# Editing a minibinder against a bacterial N-acetylmuramoyl-L-alanine amidase

The target amidase: MKLAALGLLLALAGCATTSTGLRAPEIISVDAWGGSTVASSMPPQRIDHITLHHQGEVWKEGTDVQAYLRRLQQWSRLTKRWADIPYHYVIAPDGRIYAARPLTQAGDTNTEYDPRGHALVMLVGNFEEQQPTAAQLHAAVALTAWLAREHKLGLDAIASHKDHSAQTVCPGKNLYAYLASGWFKAEVAKRL

The starting binder, 63 residues long: MKEKKKLTLEEAVELALKRISRDPPSKEELEEIAKEMEEEGAKFYLYDGGLAFEYNGELRYDF

A model of the two together, with the target as the first chain:
């Protein structure tokens, strides 16, 4: 029973490193872009996937992102009768990250897969026709790393819409290429 | 080119209520949203079998 004190010191050192780990990226709140906070009658979800999406529409330079989000919330509720915007986070071409549906609430999709348990991250644009910006890619990496850390997820939890559904090309070939090459997960791994 | 048919606010809400979803907005919530959109200049249409809306001549109908 000679070295019990040494084992205790190593345990204390381990605890300190976890408290100084990955910081949340800056996320623009629903209130800040003029959206509505939407309550849910559904039980809170547990996150076990991080799933990339694209908008699916060609984004024009100079479009007001915050006005788009306000419209998307109205549109989602009225025309789709969804509770809210179907995604949890939206990433603009300049790399700014916007909060959308609360992460405790399940997202929605037009396709057959069950989005419960998925943190849905949408990048603005149509990546069948456009390239994601470097700013969008870096923001998506940072957000995904933070989500993976917060929810204790490995790299195998990171995928895209078309990895879960055969009914879609989402997240678009040009964004999907970064997943298929291994680049996206490698960048996320650097931050874990 | 498909034709659009203008809807009243009440007709737009009635069309929206036909959709089935998890944790949907109530009729009252849809009425409030439609009223707010109309005050912002939206017009509602039946287009391609579904609810669409138009701002400043731009029709939004599928996503």
């Amino acid at each position: 029973m000679k070295l019990a004190a040494l084992g205790l010191l190593l345990a204390l050192a381990g605890c300190a490193t976890t408290s100084t780990g990955l910081r949340a990226p800056e996320i623009i709140s629903v209130d800040a872009w003029g959206g509505s906070t939407v309550a849910s009658s559904m039980p809170p979800q547990r996150i076990d996937h991080i799933t990339l999406h694209h908008q699916g529409e060609v984004w024009k330079e100079g479009t007001d992102v915050q006005a788009y989000l306000r419209r998307l919330q109205q549109w989602s509720r009225l025309t789709k009768r969804w509770a809210d915007i179907p995604y949890h986070y939206v990433i603009a071409p300049d790399g700014r990250i916007y909060a959308a549906r609360p992460l405790t609430q399940a997202g929605d999709t037009n396709t057959e897969y069950d989005p419960r348990g998925h943190a849905l991250v949408m990048l603005v644009g149509n990546f069948e026709e456009q390239q994601p910006t470097a700013a969008q890619l870096h923001a998506a990496v940072a957000l995904t790393a933070w989500l993976a850390r917060e929810h204790k997820l490995g790299l195998d939890a990171i995928a895209s819409h078309k990895d879960h559904s055969a009914q879609t090309v989402c997240p678009g070939k040009n964004l999907y290429a970064y997943l298929a090459s291994g680049w996206f997960k490698a960048e996320v791994a650097k931050r874990l | 080119m498909k034709e659009k048919k203008k809807l009243t606010l009440e007709e737009a809400v009635e069309l929206a209520l036909k959709r089935i979803s998890r944790d949907p907005p109530s009729k009252e919530e849809l009425e409030e949203i439609a009223k707010e959109m109309e005050e912002e200049g939206a017009k509602f249409y039946l287009y391609d079998g579904g609810l669409a809306f138009e701002y400043n001549g731009e029709l939004r109908y599928d996503f």

The site centres on a target helix running through Arg71, Gln74, Trp75, Arg77, Leu78, Thr79 and Lys80, together with neighbouring loops. The binder's two helices and its strands gather around target Leu78 and Trp75. The loop between the binder's helices runs past target Arg81 and reaches toward target Ser40 and Asp108.

Every structure and outcome here is a computed view of the interface, not a laboratory measurement.

## Pro24Asp

Pro24Asp is predicted to be strongly affinity-reducing. Binder Pro24 sits in the loop between the helices, against target Arg81, and with aspartate there the binder has no reliable placement. An acid beside an arginine looks attractive, but it probably cannot replace the packing and backbone restraint of the proline ring. The starting design remains the best design so far.

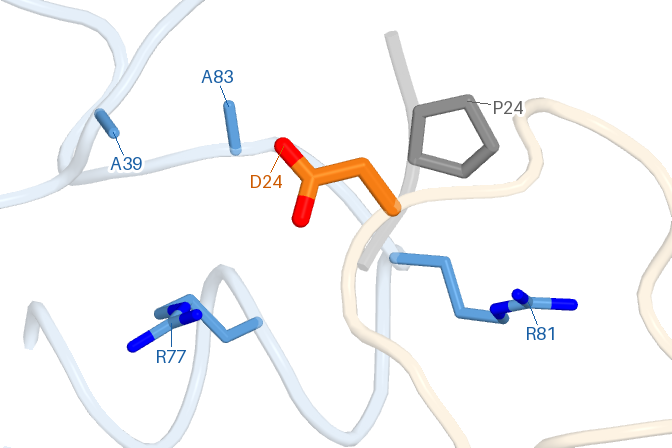
Pro24Asp near target Arg77, Arg81 and Ala83, with the old side chain gray, the new one orange and target residues blue. Throughout, dashed lines are the polar contacts of just the one model drawn; the discussion ignores those that don't recur across predictions.

## Leu17Phe and Phe53Leu

If you make Leu17Phe and Phe53Leu together, predicted binding goes down sharply. Binder Leu17, in the first helix, hydrogen-bonds through its backbone to target Arg81, while binder Phe53, on the second strand, rests on target Trp75 and Thr79. The variant gives no trustworthy complex, and the loss cannot be assigned to either edit alone. Neither is kept.

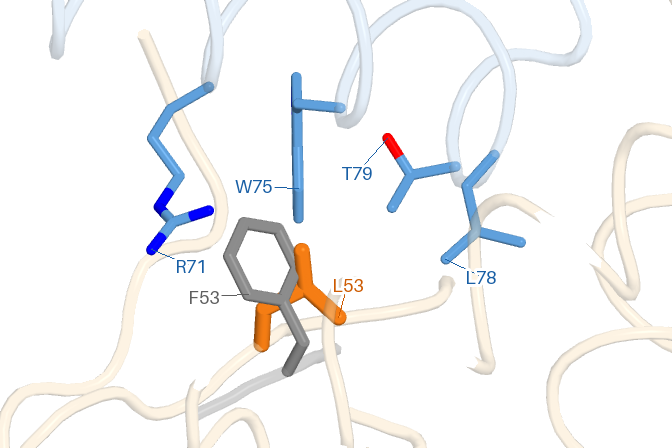
Phe53Leu with target Arg71, Trp75, Leu78 and Thr79.

## Pro25Tyr

Incorporating Pro25Tyr is expected to reduce affinity greatly. Pro25, in the binder's loop, nestles among target Arg77, Arg81 and Trp82, and its backbone hydrogen-bonds to that Arg81. With tyrosine, no convincing binding mode emerges. A large, rigid aromatic ring may be the wrong shape for this recess, and the edit is dropped.

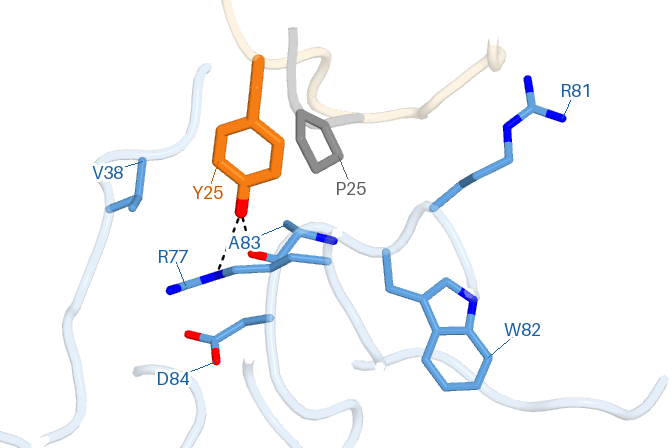
Pro25Tyr among target Arg77, Arg81, Trp82 and Ala83.

## Ala34Ile

The prediction marks Ala34Ile as strongly affinity-reducing. Ala34, in the binder's second helix, is one of several side chains surrounding target Leu78. The isoleucine variant fails to dock convincingly, probably because a branched side chain takes up room that the target leucine needs. Alanine stays.

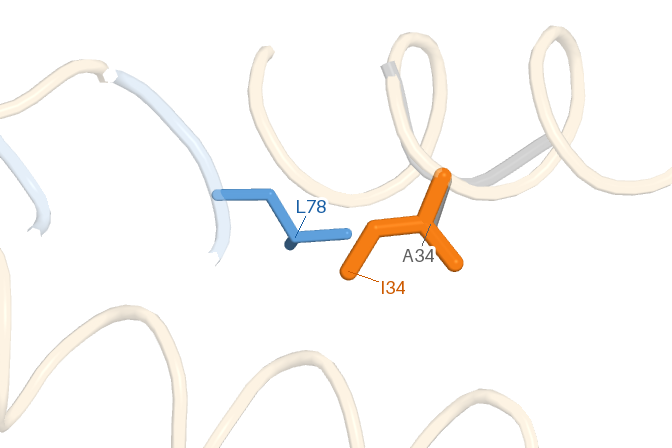
Ala34Ile beside target Leu78, with the variant laid onto the earlier design's pose.

## Asp23Gln and Tyr61Phe

With Asp23Gln and Tyr61Phe, modelled binding falls steeply. Asp23, in the binder's loop, hydrogen-bonds to target Ser40, whereas binder Tyr61 has no lasting contact with the target. The new complex is too uncertain to interpret. Disturbing the serine contact is a plausible cause, but an effect of Tyr61Phe on the binder's own fold cannot be excluded. Both edits are discarded.

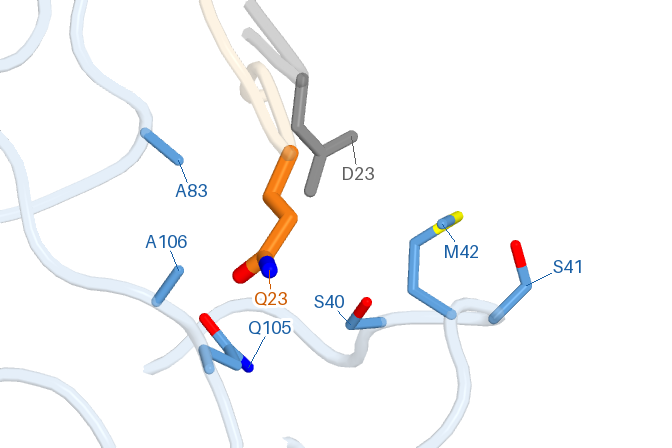
Asp23Gln near target Ser40, Ser41, Met42 and Ala83.

## Glu40Ile

Introducing Glu40Ile is predicted to cost a great deal of affinity. From the binder's second helix, Glu40 forms a salt bridge with target Arg71 and a hydrogen bond with target Gln74. An isoleucine side chain can make neither, which may explain why the binder no longer settles into a definite position. Glutamate is retained.

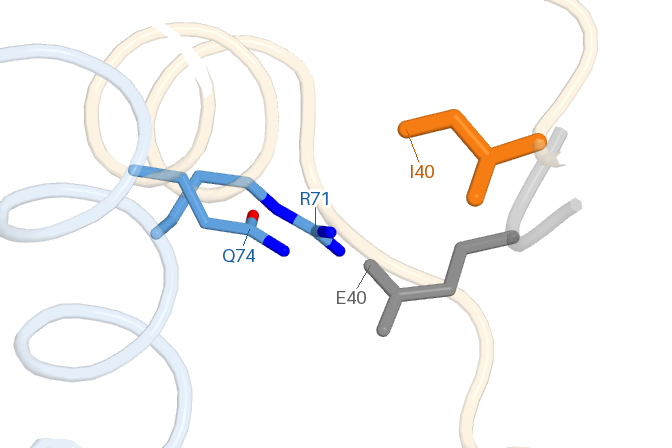
Glu40Ile superimposed on the earlier pose, next to target Arg71 and Gln74.

## Phe53Lys

Phe53Lys is computed to be strongly affinity-reducing. The binder's phenylalanine covers target Trp75 and Thr79, and the lysine variant yields no dependable complex. The likely difficulty is putting a charge into a largely nonpolar contact, where it must shed water with little compensation. The starting design is still the best design so far.

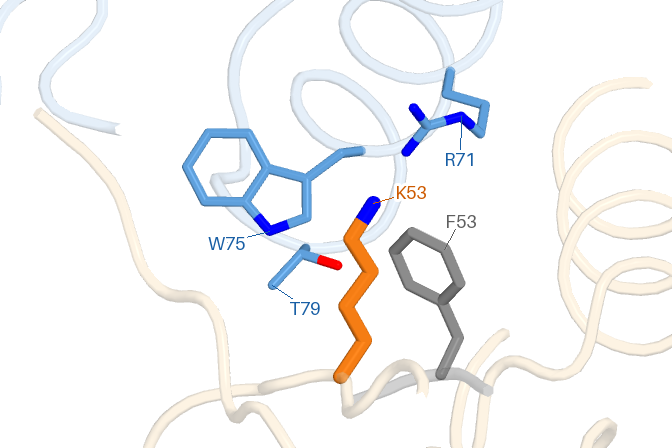
Phe53Lys with target Arg71, Trp75 and Thr79.

## Arg60Lys

If you make Arg60Lys, predicted binding goes up. Arg60, on the binder's third strand, forms a salt bridge with target Glu57 and lies against target Trp75. Lysine does both as well, so the contacts do not explain the gain. Its slimmer, more flexible end may simply fit more comfortably. This becomes the best design so far, and Lys60 is carried forward.

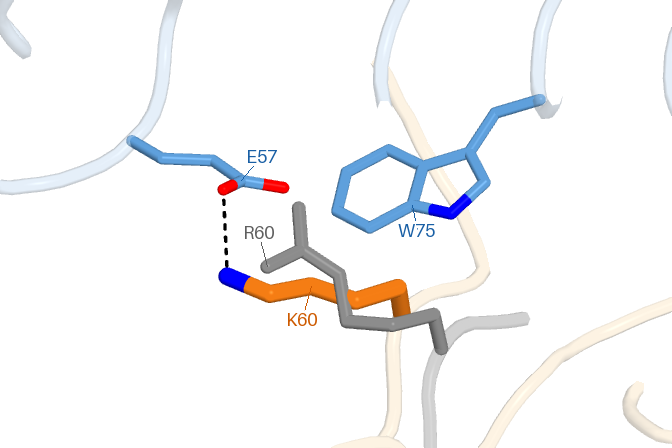
Arg60Lys with target Glu57 and Trp75.

## Arg22Glu

Adding Arg22Glu is expected to reduce affinity severely. Arg22, in the binder's loop, lies near the like charge of target Arg101, but it also pairs with target Asp108 and hydrogen-bonds to the backbone of target Gly107. Glutamate leaves the binder without a credible placement. Any attraction to the target arginine is probably outweighed by losing both interactions and facing an aspartate. The edit is not kept.

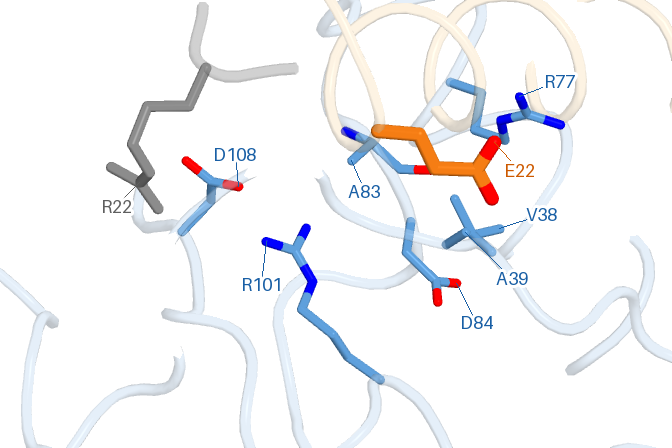
Arg22Glu laid onto the earlier pose, with target residues including Arg101 and Asp108.

## Met37Leu

In the prediction, Met37Leu is strongly affinity-reducing. Met37, in the binder's second helix, touches both target Gln74 and Leu78, whereas leucine keeps only the glutamine contact. The swap looks conservative, but methionine's longer, unbranched chain seems necessary to reach both. The Arg60Lys design remains the best design so far.

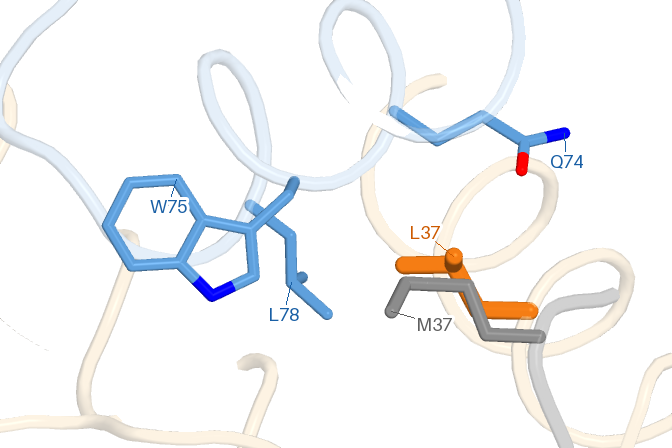
Met37Leu beside target Gln74, Trp75 and Leu78.

## Asp23Ser

With Asp23Ser, computed binding drops a long way. In the best design so far, binder Asp23 hydrogen-bonds to target Ser40 and Ser41 and leans on target Met42. Serine loses all of this and merely grazes target Ala83, suggesting that it lacks the necessary reach or charge. A salt bridge gained between binder Glu40 and target Arg71 does not compensate, and aspartate stays.

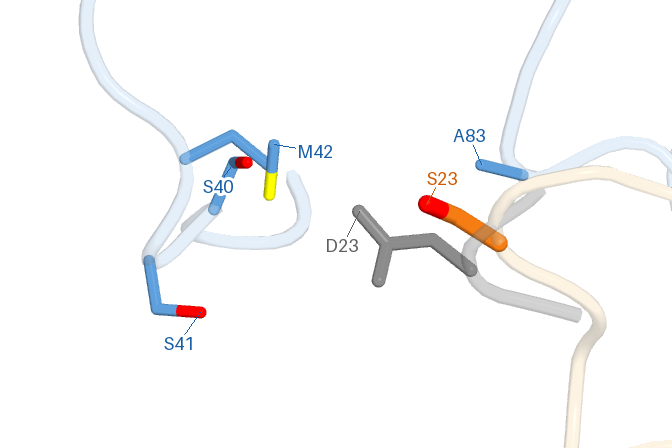
Asp23Ser with target Ser40, Ser41, Met42 and Ala83.

## Ser21Asn and Pro25Tyr

Incorporating Ser21Asn and Pro25Tyr is predicted to reduce affinity greatly. Binder Ser21 hydrogen-bonds to the backbone of target Arg81, which binder Pro25 also holds. With both loop residues changed, no clear bound arrangement remains. Pro25Tyr was already damaging alone and may account for the result, so we learn only that asparagine does not rescue it. Neither edit goes forward.

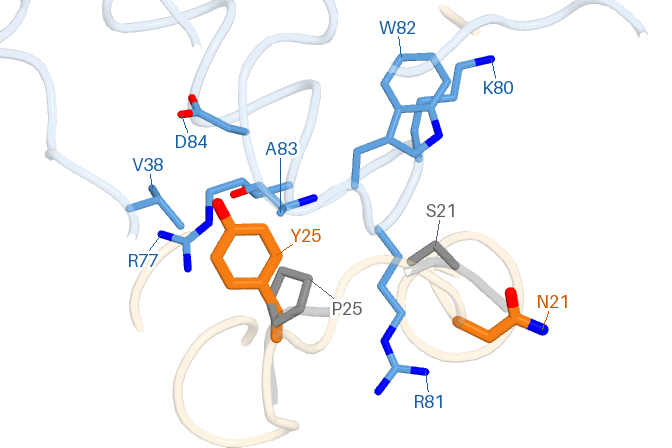
Ser21Asn and Pro25Tyr overlaid on the earlier pose, near target Arg77, Lys80, Arg81 and Trp82.

## Ala34Arg

Ala34Arg is modelled as strongly affinity-reducing. A long, charged side chain replaces the binder methyl group that meets target Leu78, and the docking becomes unreliable. Since nonpolar isoleucine also fares badly here, lack of space is the simplest explanation for both. Alanine is kept.

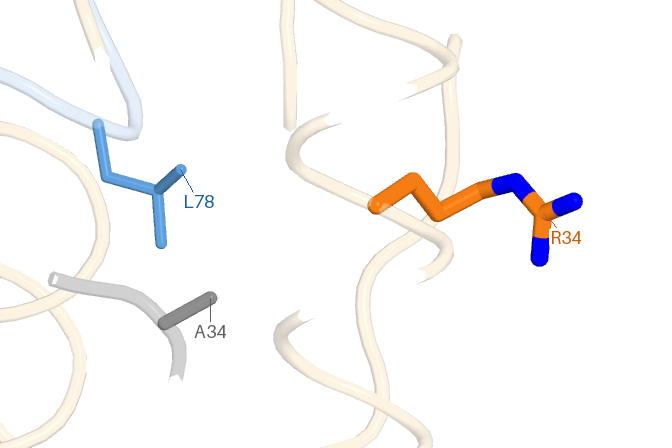
Ala34Arg placed on the earlier design's pose, beside target Leu78.

## Pro25Leu and Phe63Lys

If you make Pro25Leu and Phe63Lys together, predicted binding rises. Binder Leu25 keeps the backbone hydrogen bond to target Arg81 and the contacts with target Arg77 and Trp82, while trading packing against Arg81 for target Ala83. Leucine may adapt to this recess in a way tyrosine cannot.

At the binder's C-terminus, Phe63 lies across target Leu72, Trp75, Ser76, Thr79 and Lys80, with a backbone hydrogen bond to target Asn110. Lysine there makes no persistent contact, but neighbouring binder Asp62 gains a salt bridge to target Lys80.

Elsewhere, binder Glu40 pairs with target Arg71, and binder Tyr55 hydrogen-bonds to target Gln74. Binder Arg19 loses its bond to the backbone of target Lys80, binder Glu29 its salt bridge to target Arg77, and binder Ile33 its contact with target Gln74. Neither edit can be credited alone, and both enter the best design so far.

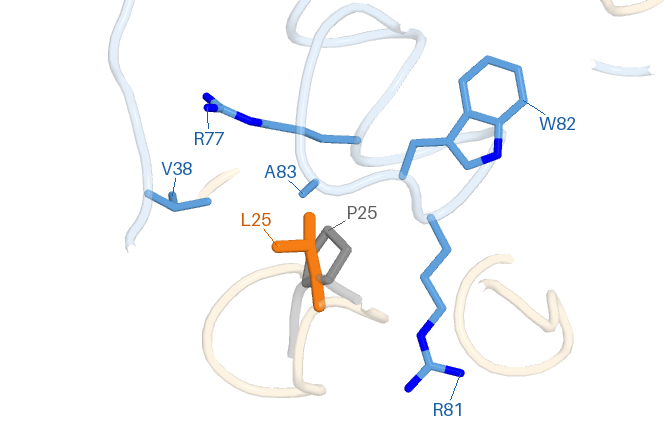
Pro25Leu among target Val38, Arg77, Arg81, Trp82 and Ala83.

## Phe53Val

Incorporating Phe53Val is expected to boost affinity. Valine on the binder's second strand still meets target Trp75 but no longer reaches target Thr79. Binder Ile33 regains its contact with target Gln74, while binder Glu40 loses its salt bridge to target Arg71.

These contacts do not clearly explain the gain. Valine is nonpolar, unlike lysine, and favors strands more than leucine does, which may help. Those residues were tried in the starting design, however, and leucine came with a second edit. Val53 joins the best design so far.

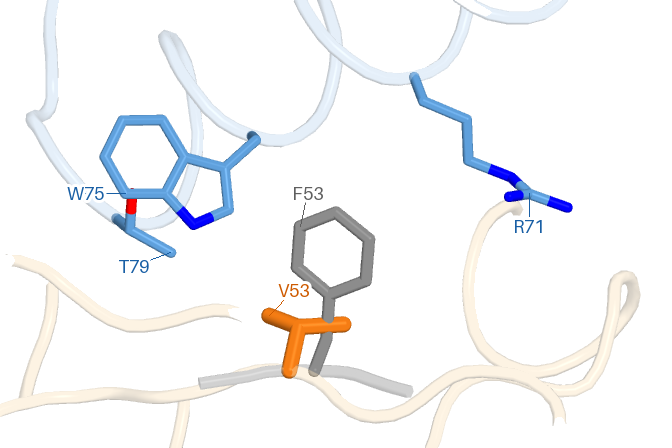
Phe53Val with target Arg71, Trp75 and Thr79.

## Asp62Phe

Asp62Phe is predicted to be strongly affinity-reducing. Asp62, in the binder's tail, forms a salt bridge with target Lys80, and the phenylalanine variant has no well-defined bound position. With binder residue 63 no longer engaged, that charge pair may be what secures the tail. The edit is dropped.

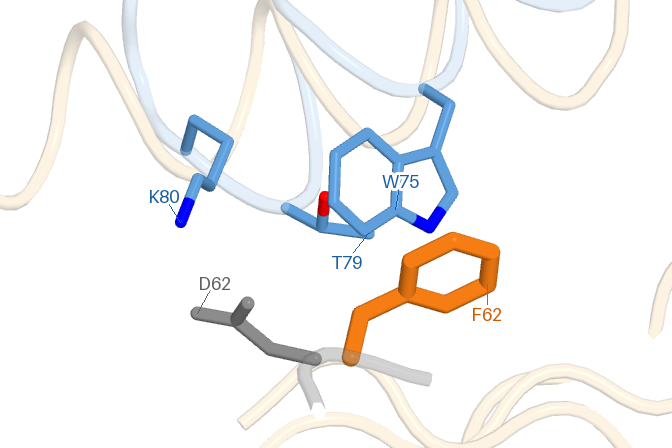
Asp62Phe laid onto the earlier pose, near target Trp75, Thr79 and Lys80.

## Asp23Val

With Asp23Val, modelled binding goes down sharply. Valine gives up the aspartate's hydrogen bonds to target Ser40 and Ser41 and its contact with target Met42, settling against target Ala83 instead. Binder Leu25 loses that alanine, and the backbone bonds from binder Leu17 and Leu25 to target Arg81 give way to one from binder Ala16. Removing the polar anchor appears to shift the loop, and aspartate is retained.

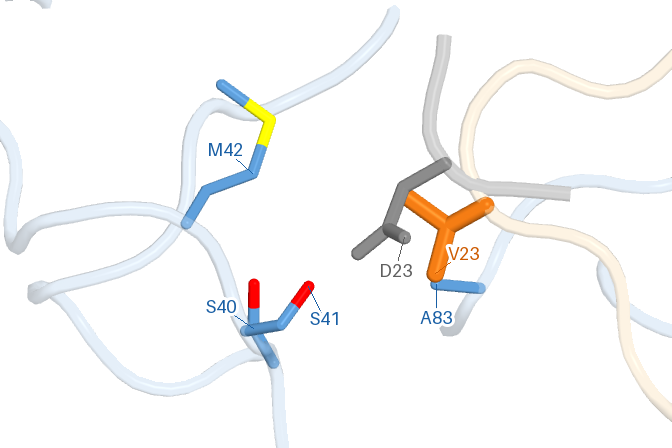
Asp23Val with target Ser40, Ser41, Met42 and Ala83.

## Glu29Leu

Incorporating Glu29Leu is predicted to leave affinity about the same. Glu29, in the binder's second helix, only brushes target Val38, whereas leucine packs against it. Binder Ser21 and Asp23 also gain contacts with target Arg81 and Ala83, respectively. However, backbone bonding to target Arg81 again moves from binder Leu17 and Leu25 to Ala16, and binder Tyr55 loses its hydrogen bond to target Gln74. The gains and losses may cancel, and the edit is not carried forward.

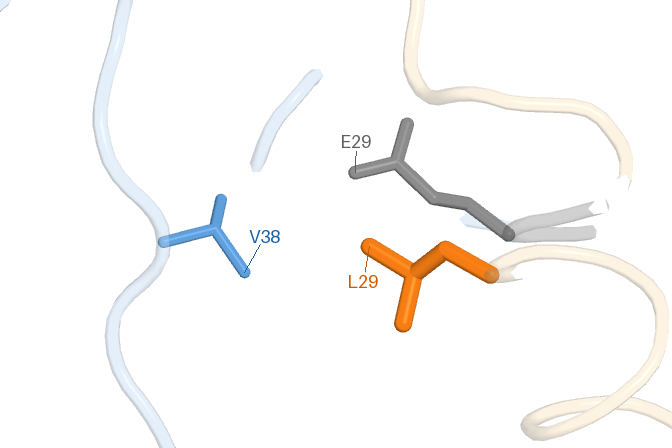
Glu29Leu beside target Val38.

## The design with Pro25Leu, Phe53Val, Arg60Lys and Phe63Lys

The best design overall: MKEKKKLTLEEAVELALKRISRDPLSKEELEEIAKEMEEEGAKFYLYDGGLAVEYNGELKYDK

It is predicted to bind far better than the starting design, and its interface is modelled with confidence.

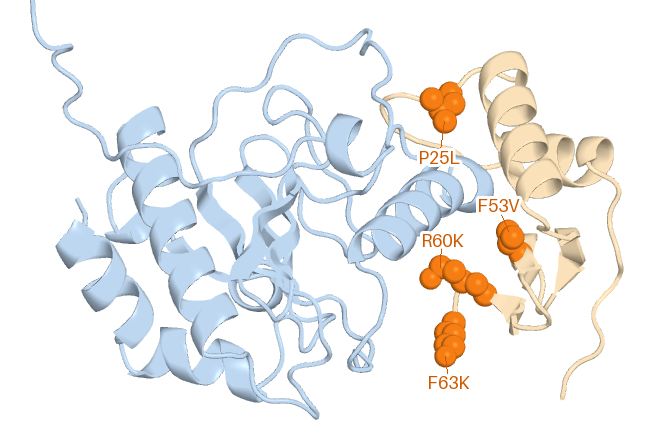
The whole final complex, with the target pale blue, the binder pale orange and the side chains that differ from the start as orange spheres.

## What this target wants from a binder

The predictions favor a close nonpolar fit around target Leu78, supplied by binder Ala16, Leu30, Ala34, Met37, Phe44 and Leu51. Position 34 does best small, and position 37 with methionine's reach. At target Trp75, they favor valine at binder position 53 and lysine at 60, which also pairs with target Glu57.

Polar contacts surround this core. The preferred binder keeps Asp23 for target Ser40 and Ser41, Arg22 for target Asp108, Glu40 for target Gln74 and Asp62 for target Lys80. Its loop holds target Arg81 through backbone hydrogen bonds, with proline at 24 and leucine at 25, though that leucine is supported only in combination with binder Lys63.

The predictions argue against bulk at binder position 34, tyrosine at 25, lysine at 53 and an acid at 22 or 24. They also disfavor replacing the binder's acids at 23, 40 and 62 with hydrophobic side chains. Extra nonpolar contact is not enough in itself, since leucine at binder position 29 adds packing with no predicted gain.